# A nanobody against a palmitoyl-protein hydrolase

A surface that mixes oily and polar groups poses a problem of compromise: a binder must cover the former without stranding the latter away from water. The site on this palmitoyl-protein hydrolase from Pancrustacea combined tryptophans, leucines, threonines and basic residues across helices and loops. All structures here were modeled, so every effect on binding is a prediction and none a measurement.

Target sequence: MRLAFDLLKSRIESIIAKEISNGIPAQRIVLGGFSQGGALALYAGLTGLYTLGGVIALSCWLPLHKEFNCSGKESVPVLQLHGDCDPVVPYRWGQLSSTTLKNSLRNHEFKTYEGLAHQSSKEELDDVKIFLSKVLKP

Starting nanobody (VHH): QVQLVETGGGLVQPGGSLKLSCAASGSTISEYFVGWYRQAPGKQRELVATMTAQGGTDSEDSVKGRFTISRDNAKNTVYLQMNSLKPEDTAVYYCNAADLDWDPYEYWGQGTQVTVSS

The predicted pose of the binder on its target:
């Protein structure tokens, strides 16, 4: 599992590098994902080469919590979103991840959606739009 | 495999104190998220207090200032010091140890009853 996430992190960083070479600064790039994709977004976004404009973490956990080190990324905005009825990625894993993230980051928000399972919702996506408006200002 | 056993529950009067212990066996939990959860009759299990692998702590607003989570790595044991107990703290208290790795997993104790009543 760890090796697969390292390979995927490298692929994510190659995509980011291509966007930068096309003239988009790293601070205008937001990385997001759902479930394991959200775990990858947290890992790549907070431990990678670039200081991004933000990370959006949907219904997921912070992998490698024992070794987590976001040195140099403390100001990267992070939005976690999680349904409190999620049986696939238990809500408490989002809560535990939030504890580590808020102790390490200056700009961290964890939003809870009552009654939501392992799925997305309109309310959730509206909150993502609000977050994007804040971190991608002109 | 990790096995968790809670002790220290019981009957206590309002304003009293209890210290819960969660002894772990089978493997070391010093690098796990550890936490205490509680479940009152007819309610969902809720987080009470947690400690990260790095020693950072957090707790539910209703218990802040009254409950303190700690651990003793030499004894492979997690504690919950509960002060200024109230009747609404009555619940079964569960210990949890979670390893949020790439294949995340967790372990639960069987629970210990805390009853706060005059």
């Amino acid at each position: 599992m760890r090796l697969a996430f390292d390979l995927l992190k490298s692929r994510i960083e190659s995509i980011i590098a291509k966007e930068i070479s096309n003239g988009i600064p790293a601070q205008r790039i937001v990385l997001g994902g759902f479930s394991q994709g959200g775990a990858l977004a947290l890992y790549a976004g907070l431990t990678g080469l670039y200081t991004l404009g933000g990370v959006i973490a949907l219904s997921c956990w912070l992998p490698l919590h024992k070794e987590f080190n976001c040195s140099g990324k403390e100001s990267v905005p992070v939005l976690q979103l999680h349904g409190d009825c999620d049986p696939v990625v238990p809500y408490r894993w989002g809560q535990l991840s939030s504890t580590t993230l808020k102790n390490s980051l200056r700009n961290h928000e964890f939003k809870t959606y009552e009654g939501l399972a392992h799925q997305s919702s309109k309310e959730e996506l509206d909150d993502v739009k609000i977050f994007l408006s804040k971190v991608l200002k002109p | 495999q990790v096995q968790l056993v809670e002790t220290g529950g019981g009957l206590v009067q309002p304003g009293g104190s209890l210290k819960l212990s969660c002894a772990a066996s089978g493997s070391t939990i010093s690098e796990y998220f550890v936490g205490w959860y509680r479940q009152a009759p007819g309610k969902q299990r809720e987080l009470v207090a947690t400690m990260t692998a790095q020693g950072g702590t957090d707790s539910e607003d209703s218990v802040k200032g009254r409950f303190t989570i700690s651990r003793d790595n030499a004894k492979n044991t997690v504690y919950l010091q509960m002060n200024s107990l109230k009747p609404e703290d009555t619940a079964v208290y569960y210990c949890n140890a979670a390893d949020l790795d790439w294949d995340p997993y967790e372990y639960w104790g069987q629970g210990t009853q805390v009853t706060v009543s005059s």

Residues are numbered sequentially along each chain, not by an antibody scheme. Each variant was made from the incumbent, the best design up to that point, and compared with it.

## The face against the target's helix

The first swap, T50Q, replaced a CDR2 threonine that rested against the target's Leu96 and Thr99. It was predicted to impair binding. Glutamine still met Leu96 and formed a hydrogen bond to Thr99, but the binder's Gln54 lost its bond to the backbone of target Lys66. A longer, more flexible side chain may have fitted less snugly.

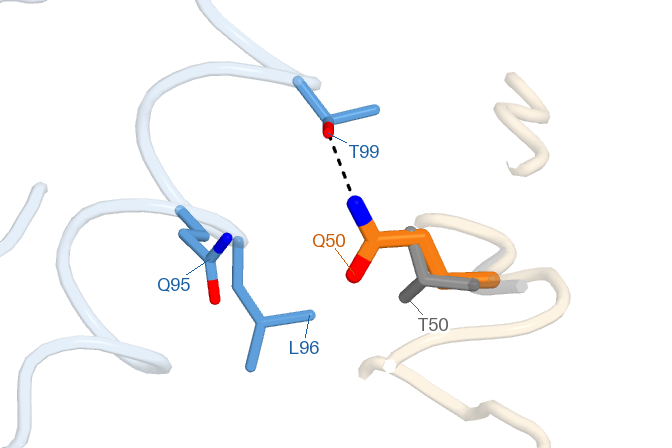
T50Q near target Gln95, Leu96 and Thr99, with the old side chain gray, the new one orange and target residues blue. The close-ups each come from a single predicted structure, whose polar contacts are dashed; the discussion ignores those that don't recur across predictions.

In CDR1, F33W enlarged a ring that lay against target His65 and Leu96. The predicted effect was strongly deleterious. Tryptophan retained only Leu96, and the same Gln54 bond disappeared, suggesting that the fused rings could not sit where the phenyl ring had.

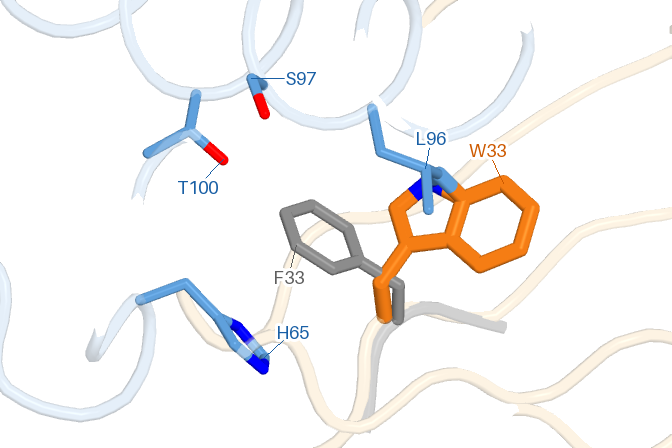
F33W with target His65, Leu96, Ser97 and Thr100.

## CDR3 and the target's loops

W102E exchanged a CDR3 tryptophan that spread over target Met1, Arg2, Phe5, Tyr43, Pro63 and Leu64. This was predicted to improve binding, and the variant became the incumbent. Glutamate touched Arg2 and Phe5 and accepted a hydrogen bond from the Phe5 backbone. Elsewhere, binder Asp99 gained a bond to target His65, while binder Glu106 lost its packing against target Arg92. An exposed backbone NH is a natural partner for a carboxylate, and satisfying it may have been worth more than broad aromatic coverage.

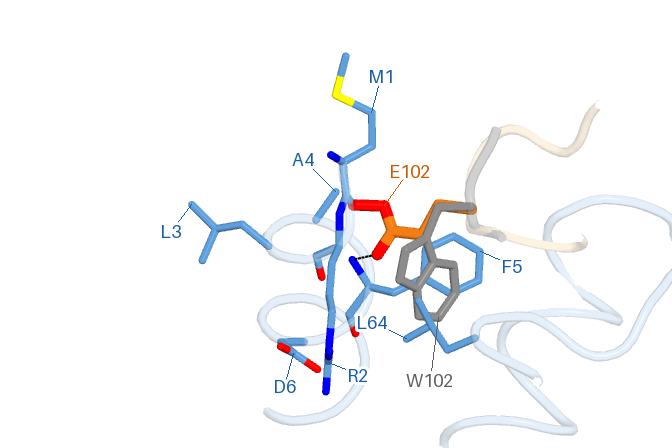
W102E beside target residues Met1 through Asp6 and Leu64.

The binder's Ala98, which only grazed target His65 and Leu96, was the site of A98W. Binding was predicted to be severely impaired. The complex could not be modeled reliably, so no new contacts could be assigned. The alanine may have occupied a space too tight for an indole.

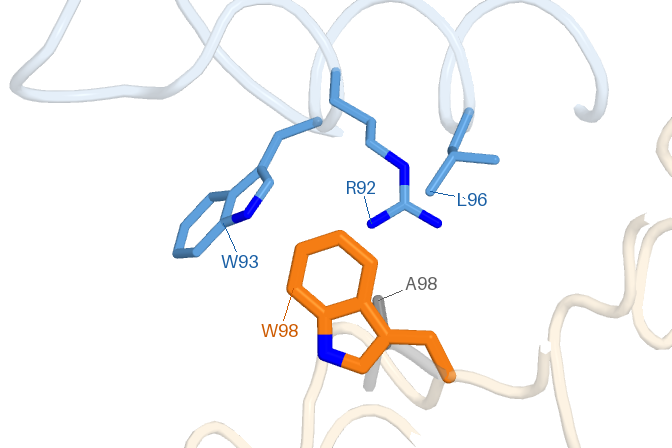
A98W with target Arg92, Trp93 and Leu96.

D101Y altered a residue that held target Trp61 through a backbone hydrogen bond. The swap was predicted to be deleterious. Tyrosine preserved that bond and reached target Leu64, while the neighboring binder Leu100 traded contact with target His65 for Leu96. The ring may have displaced the loop, although these contacts did not clearly explain the loss.

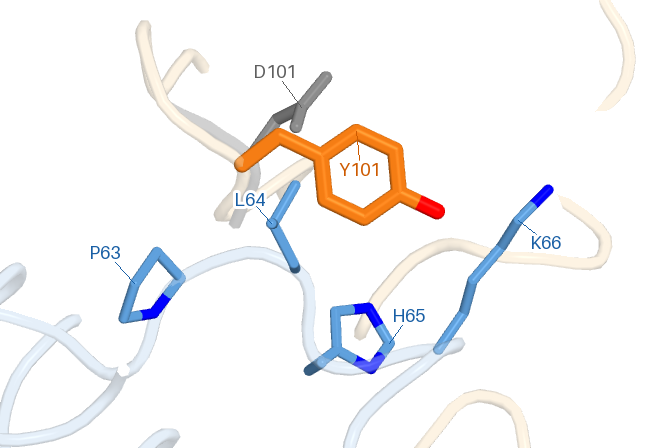
D101Y alongside target Pro63, Leu64, His65 and Lys66.

## The CDR1 and CDR2 rim

E31D+A53P+G56V changed three peripheral positions. Glu31 had leaned on target Lys66, Ala53 had brushed His65 and Lys66, and Gly56 had scarcely reached Asn103. Together the swaps were predicted to be beneficial, and all three were carried forward. Asp31 kept the Lys66 contact and made a backbone hydrogen bond to His65, Pro53 settled against His65, and Val56 met Asn103. Binder Leu100 also regained contact with target Leu96. Small additions of surface and stiffer loops could both have helped, but no single swap could be credited.

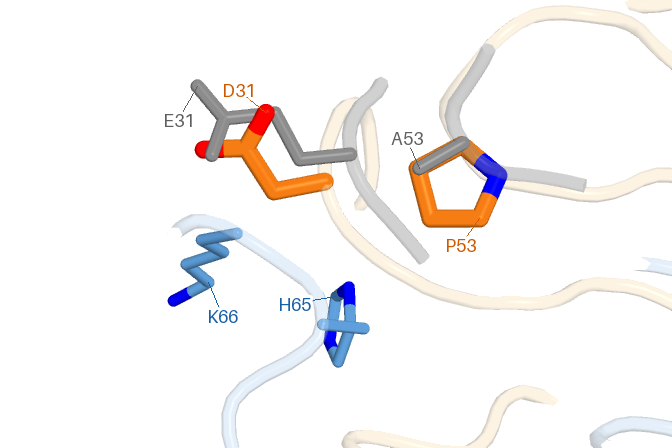
E31D and A53P with target His65 and Lys66.

## Along the CDR3 loop

The binder's Leu100 nestled against target Trp61, Trp93 and Leu96, and its backbone bonded to that of Leu64. L100F was predicted to impair binding sharply. Phenylalanine kept those side-chain neighbors and added Ser97, but the bond to Leu64 vanished. So did the backbone-mediated bonds from binder Asp101 to Trp61 and from binder Glu102 to Phe5. New bonds formed elsewhere, but binder Lys64 also came close to the like-charged target Lys102. The larger ring probably pushed the loop out of register.

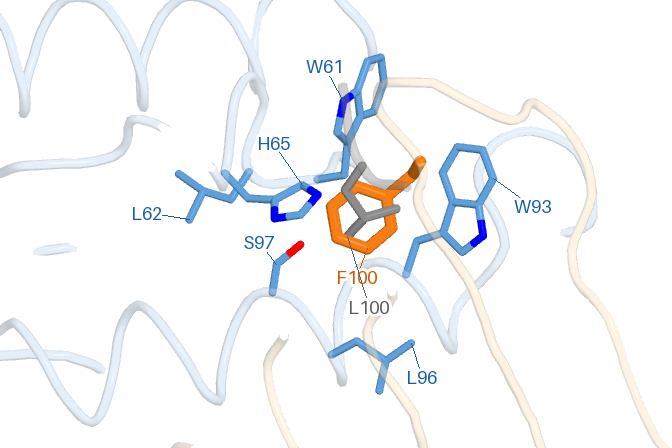
L100F among target Trp61, Leu62, His65, Trp93, Leu96 and Ser97.

D101G removed the side chain from the residue whose backbone bonded to target Trp61. The predicted effect was neutral, and aspartate was retained. Glycine made the same bond, which suggested that this position contributed mainly through its main chain.

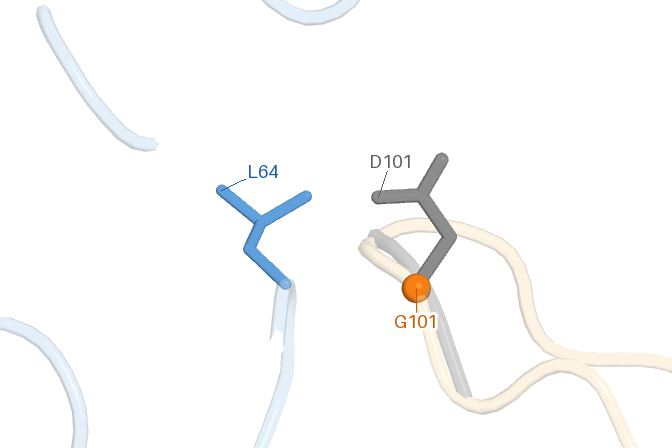
D101G next to target Leu64.

At the base of CDR3, N96R replaced an asparagine with only a glancing contact to target Arg92. It was predicted to be highly deleterious. No dependable binding arrangement emerged. Crowding and repulsion between the two arginines were plausible causes.

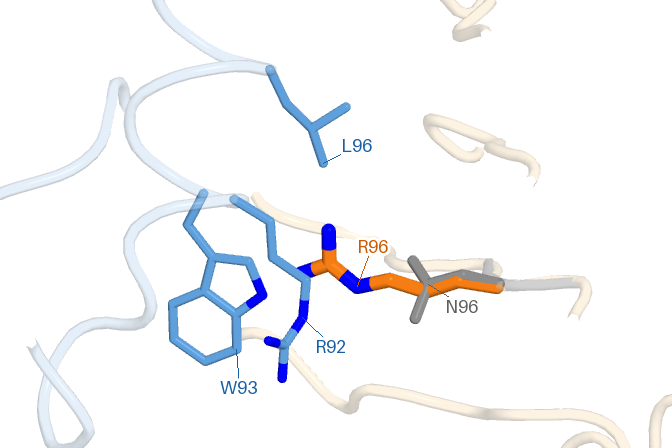
N96R, with the variant laid onto the earlier design's pose, near target Arg92, Trp93 and Leu96.

T50K+V56H+D101R changed binder residues that touched target Leu96, Asn103 and Trp61, respectively. The prediction was a large impairment of binding. Again the model failed to place the nanobody with confidence. Added positive charge may have been unwelcome at a site already bearing lysine and arginine, though the three swaps could not be separated.

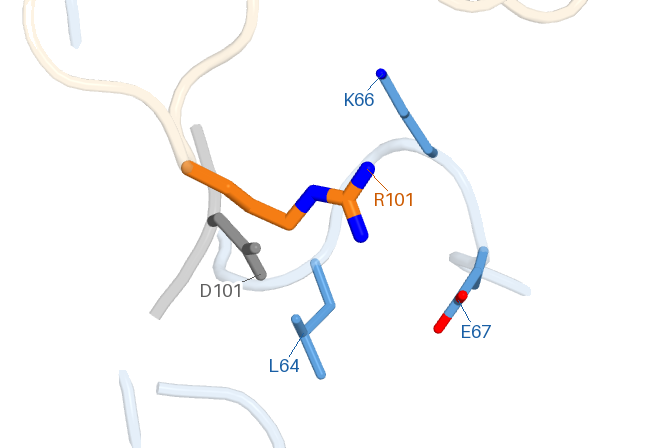
D101R, one of the three swaps, with target Leu64, Lys66 and Glu67.

Y105N shortened a binder side chain that hardly met target Trp93. This swap was predicted to be neutral and was not kept. Asparagine stayed just as marginal, and binder Glu102 lost a contact with target Ala4. The ring evidently added little to the modeled interface.

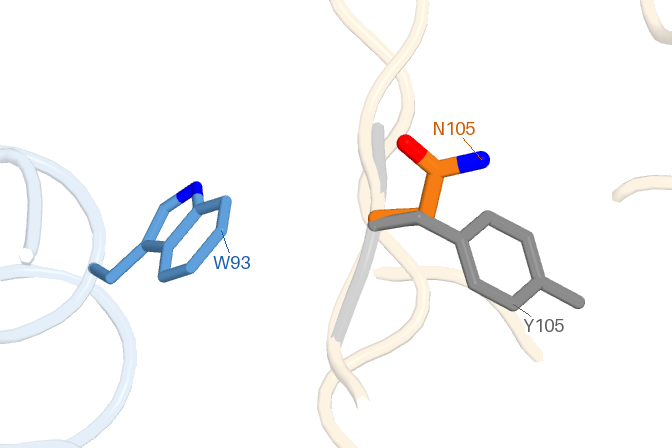
Y105N beside target Trp93.

## CDR1 between loop and helix

F33Y added a hydroxyl to the binder ring lying against target His65 and Leu96. It was predicted to improve binding, giving a new incumbent. Tyrosine kept both contacts and formed a hydrogen bond to target Thr100. Unlike tryptophan, it preserved the shape of the original ring, and it apparently placed a polar group just where a partner was available.

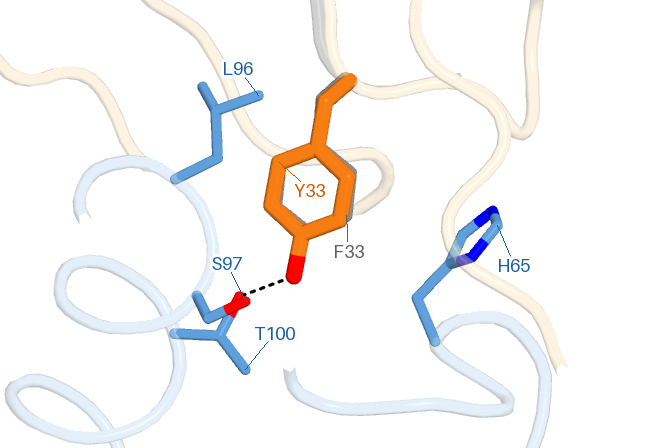
F33Y with target His65, Leu96, Ser97 and Thr100.

## The CDR3 turn and its neighbors

The binder's Asp103 made only faint contact with target Met1. D103G was predicted to be strongly deleterious. Glycine remained peripheral, but binder Leu100 lost its backbone bonds to target Leu64 and His65 and its contact with Leu96. New salt bridges, from binder Asp31 to Lys66 and from binder Asp101 to Arg2, did not compensate. Aspartate may have helped to shape a loop that glycine left too flexible.

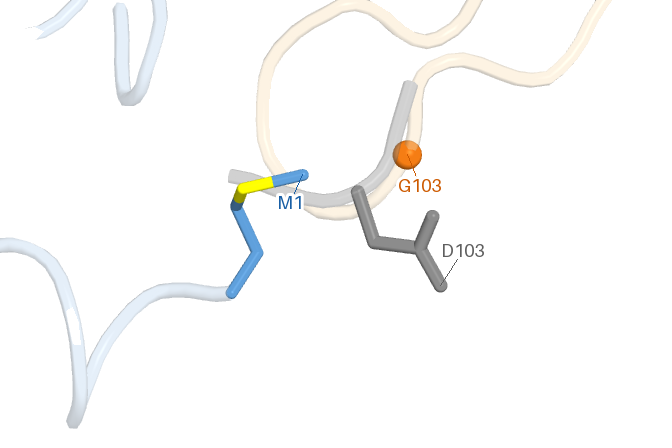
D103G near target Met1.

In D31L+D99G+D103L, three binder aspartates were replaced. Asp31 had engaged target His65 and Lys66, Asp99 had skimmed the same pair, and Asp103 had skimmed Met1. Binding was predicted to be greatly impaired. Leu31 largely withdrew and Leu103 found no stable partner, although Gly99 gained a backbone bond to His65. Binder Leu100 lost the same interactions as with D103G. This echo pointed toward position 103 without establishing it as the cause.

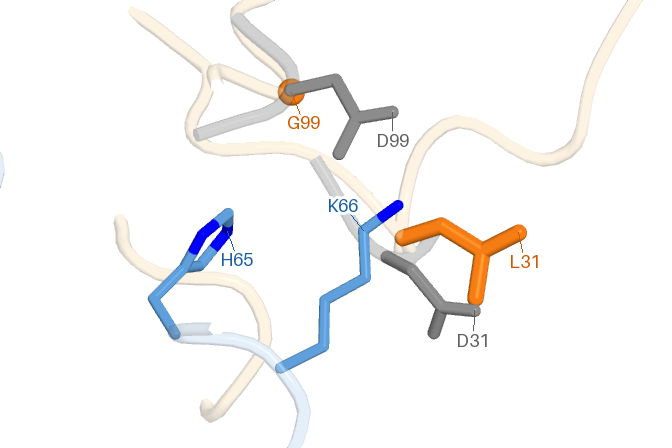
D31L and D99G with target His65 and Lys66.

T50Y+D99G+D103N combined a swap at Thr50, which touched target Leu96, with swaps at the two lightly engaged CDR3 aspartates. The combination was predicted to be deleterious. Tyr50 covered Leu96 and Thr99 and bonded to the latter, Gly99 only brushed His65, and Asn103 had no lasting contact. Leu100 kept its bonds, perhaps because asparagine resembles aspartate in shape. The contacts left the loss unexplained, but as with T50Q, a bond to Thr99 did not ensure a gain.

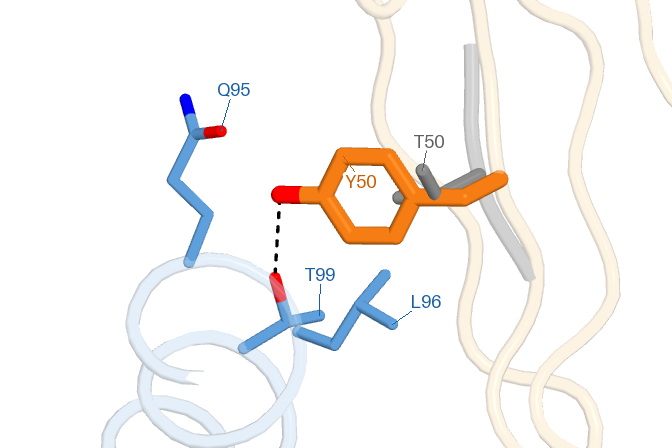
T50Y, one of the three swaps, against target Gln95, Leu96 and Thr99.

P104Y replaced the binder proline seated against target Trp61 and Trp93. A large impairment of binding was predicted. Tyrosine touched both tryptophans, yet the backbone bonds from binder Leu100 to Leu64 and His65, and from binder Asp101 to Trp61, were lost. Asp101 shifted to Leu64, and binder Lys64 again approached target Lys102. Proline's compact, constrained ring had probably held the loop in position.

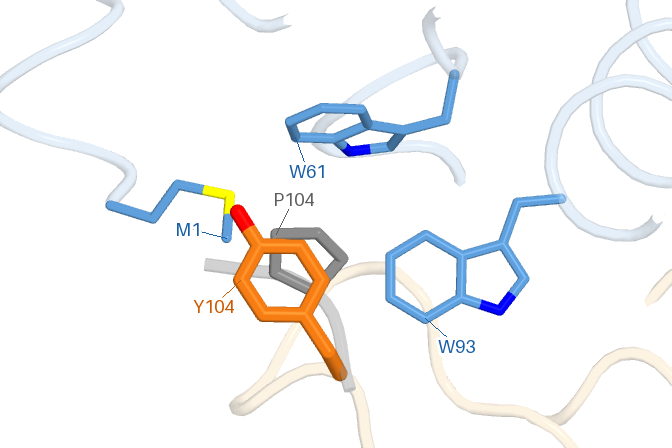
P104Y with target Met1, Trp61 and Trp93.

## What the site asks of a binder

The best design carried E31D+F33Y+A53P+G56V+W102E. It was predicted to bind far better than the starting nanobody, and its interface was modeled with confidence.

Final sequence: QVQLVETGGGLVQPGGSLKLSCAASGSTISDYYVGWYRQAPGKQRELVATMTPQGVTDSEDSVKGRFTISRDNAKNTVYLQMNSLKPEDTAVYYCNAADLDEDPYEYWGQGTQVTVSS

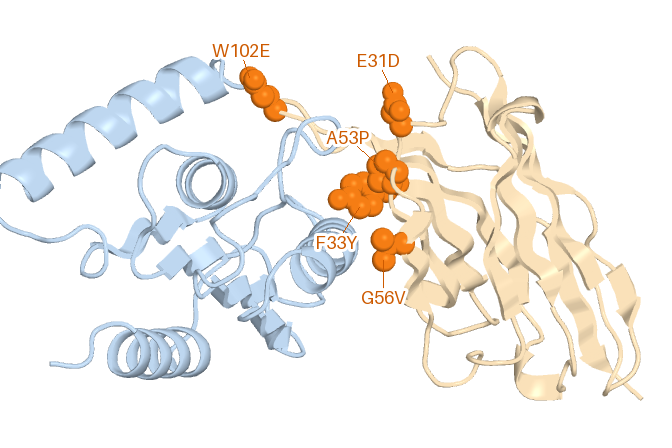
The final complex, with the target pale blue, the binder pale orange and side chains that differ from the start shown as orange spheres.

The predictions favored a CDR3 that holds its shape. Leucine at binder position 100 fitted against target Trp93 and Leu96 while its backbone bonded to Leu64 and His65. Proline at 104 met the target's tryptophans, and aspartate at 103 appeared to support the loop. Glutamate at 102 engaged the Phe5 backbone. Position 101 worked through its main chain, accepting aspartate or glycine better than tyrosine, and position 105 tolerated a smaller residue.

Around this core, the models favored tyrosine at 33 to reach target Thr100, compact threonine at 50 against Leu96, and Asp31, Pro53 and Val56 as a group. The binder's Glu106 formed a salt bridge with target Arg92, which framework Tyr37 and Trp108 also touched, although these positions were never varied.

The predictions disfavored larger rings at binder positions 33, 98, 100 and 104, glycine at 103, and arginine at 96 near the target's Arg92. Above all, they argued against gaining side-chain contacts at the expense of the backbone hydrogen bonds that anchor CDR3.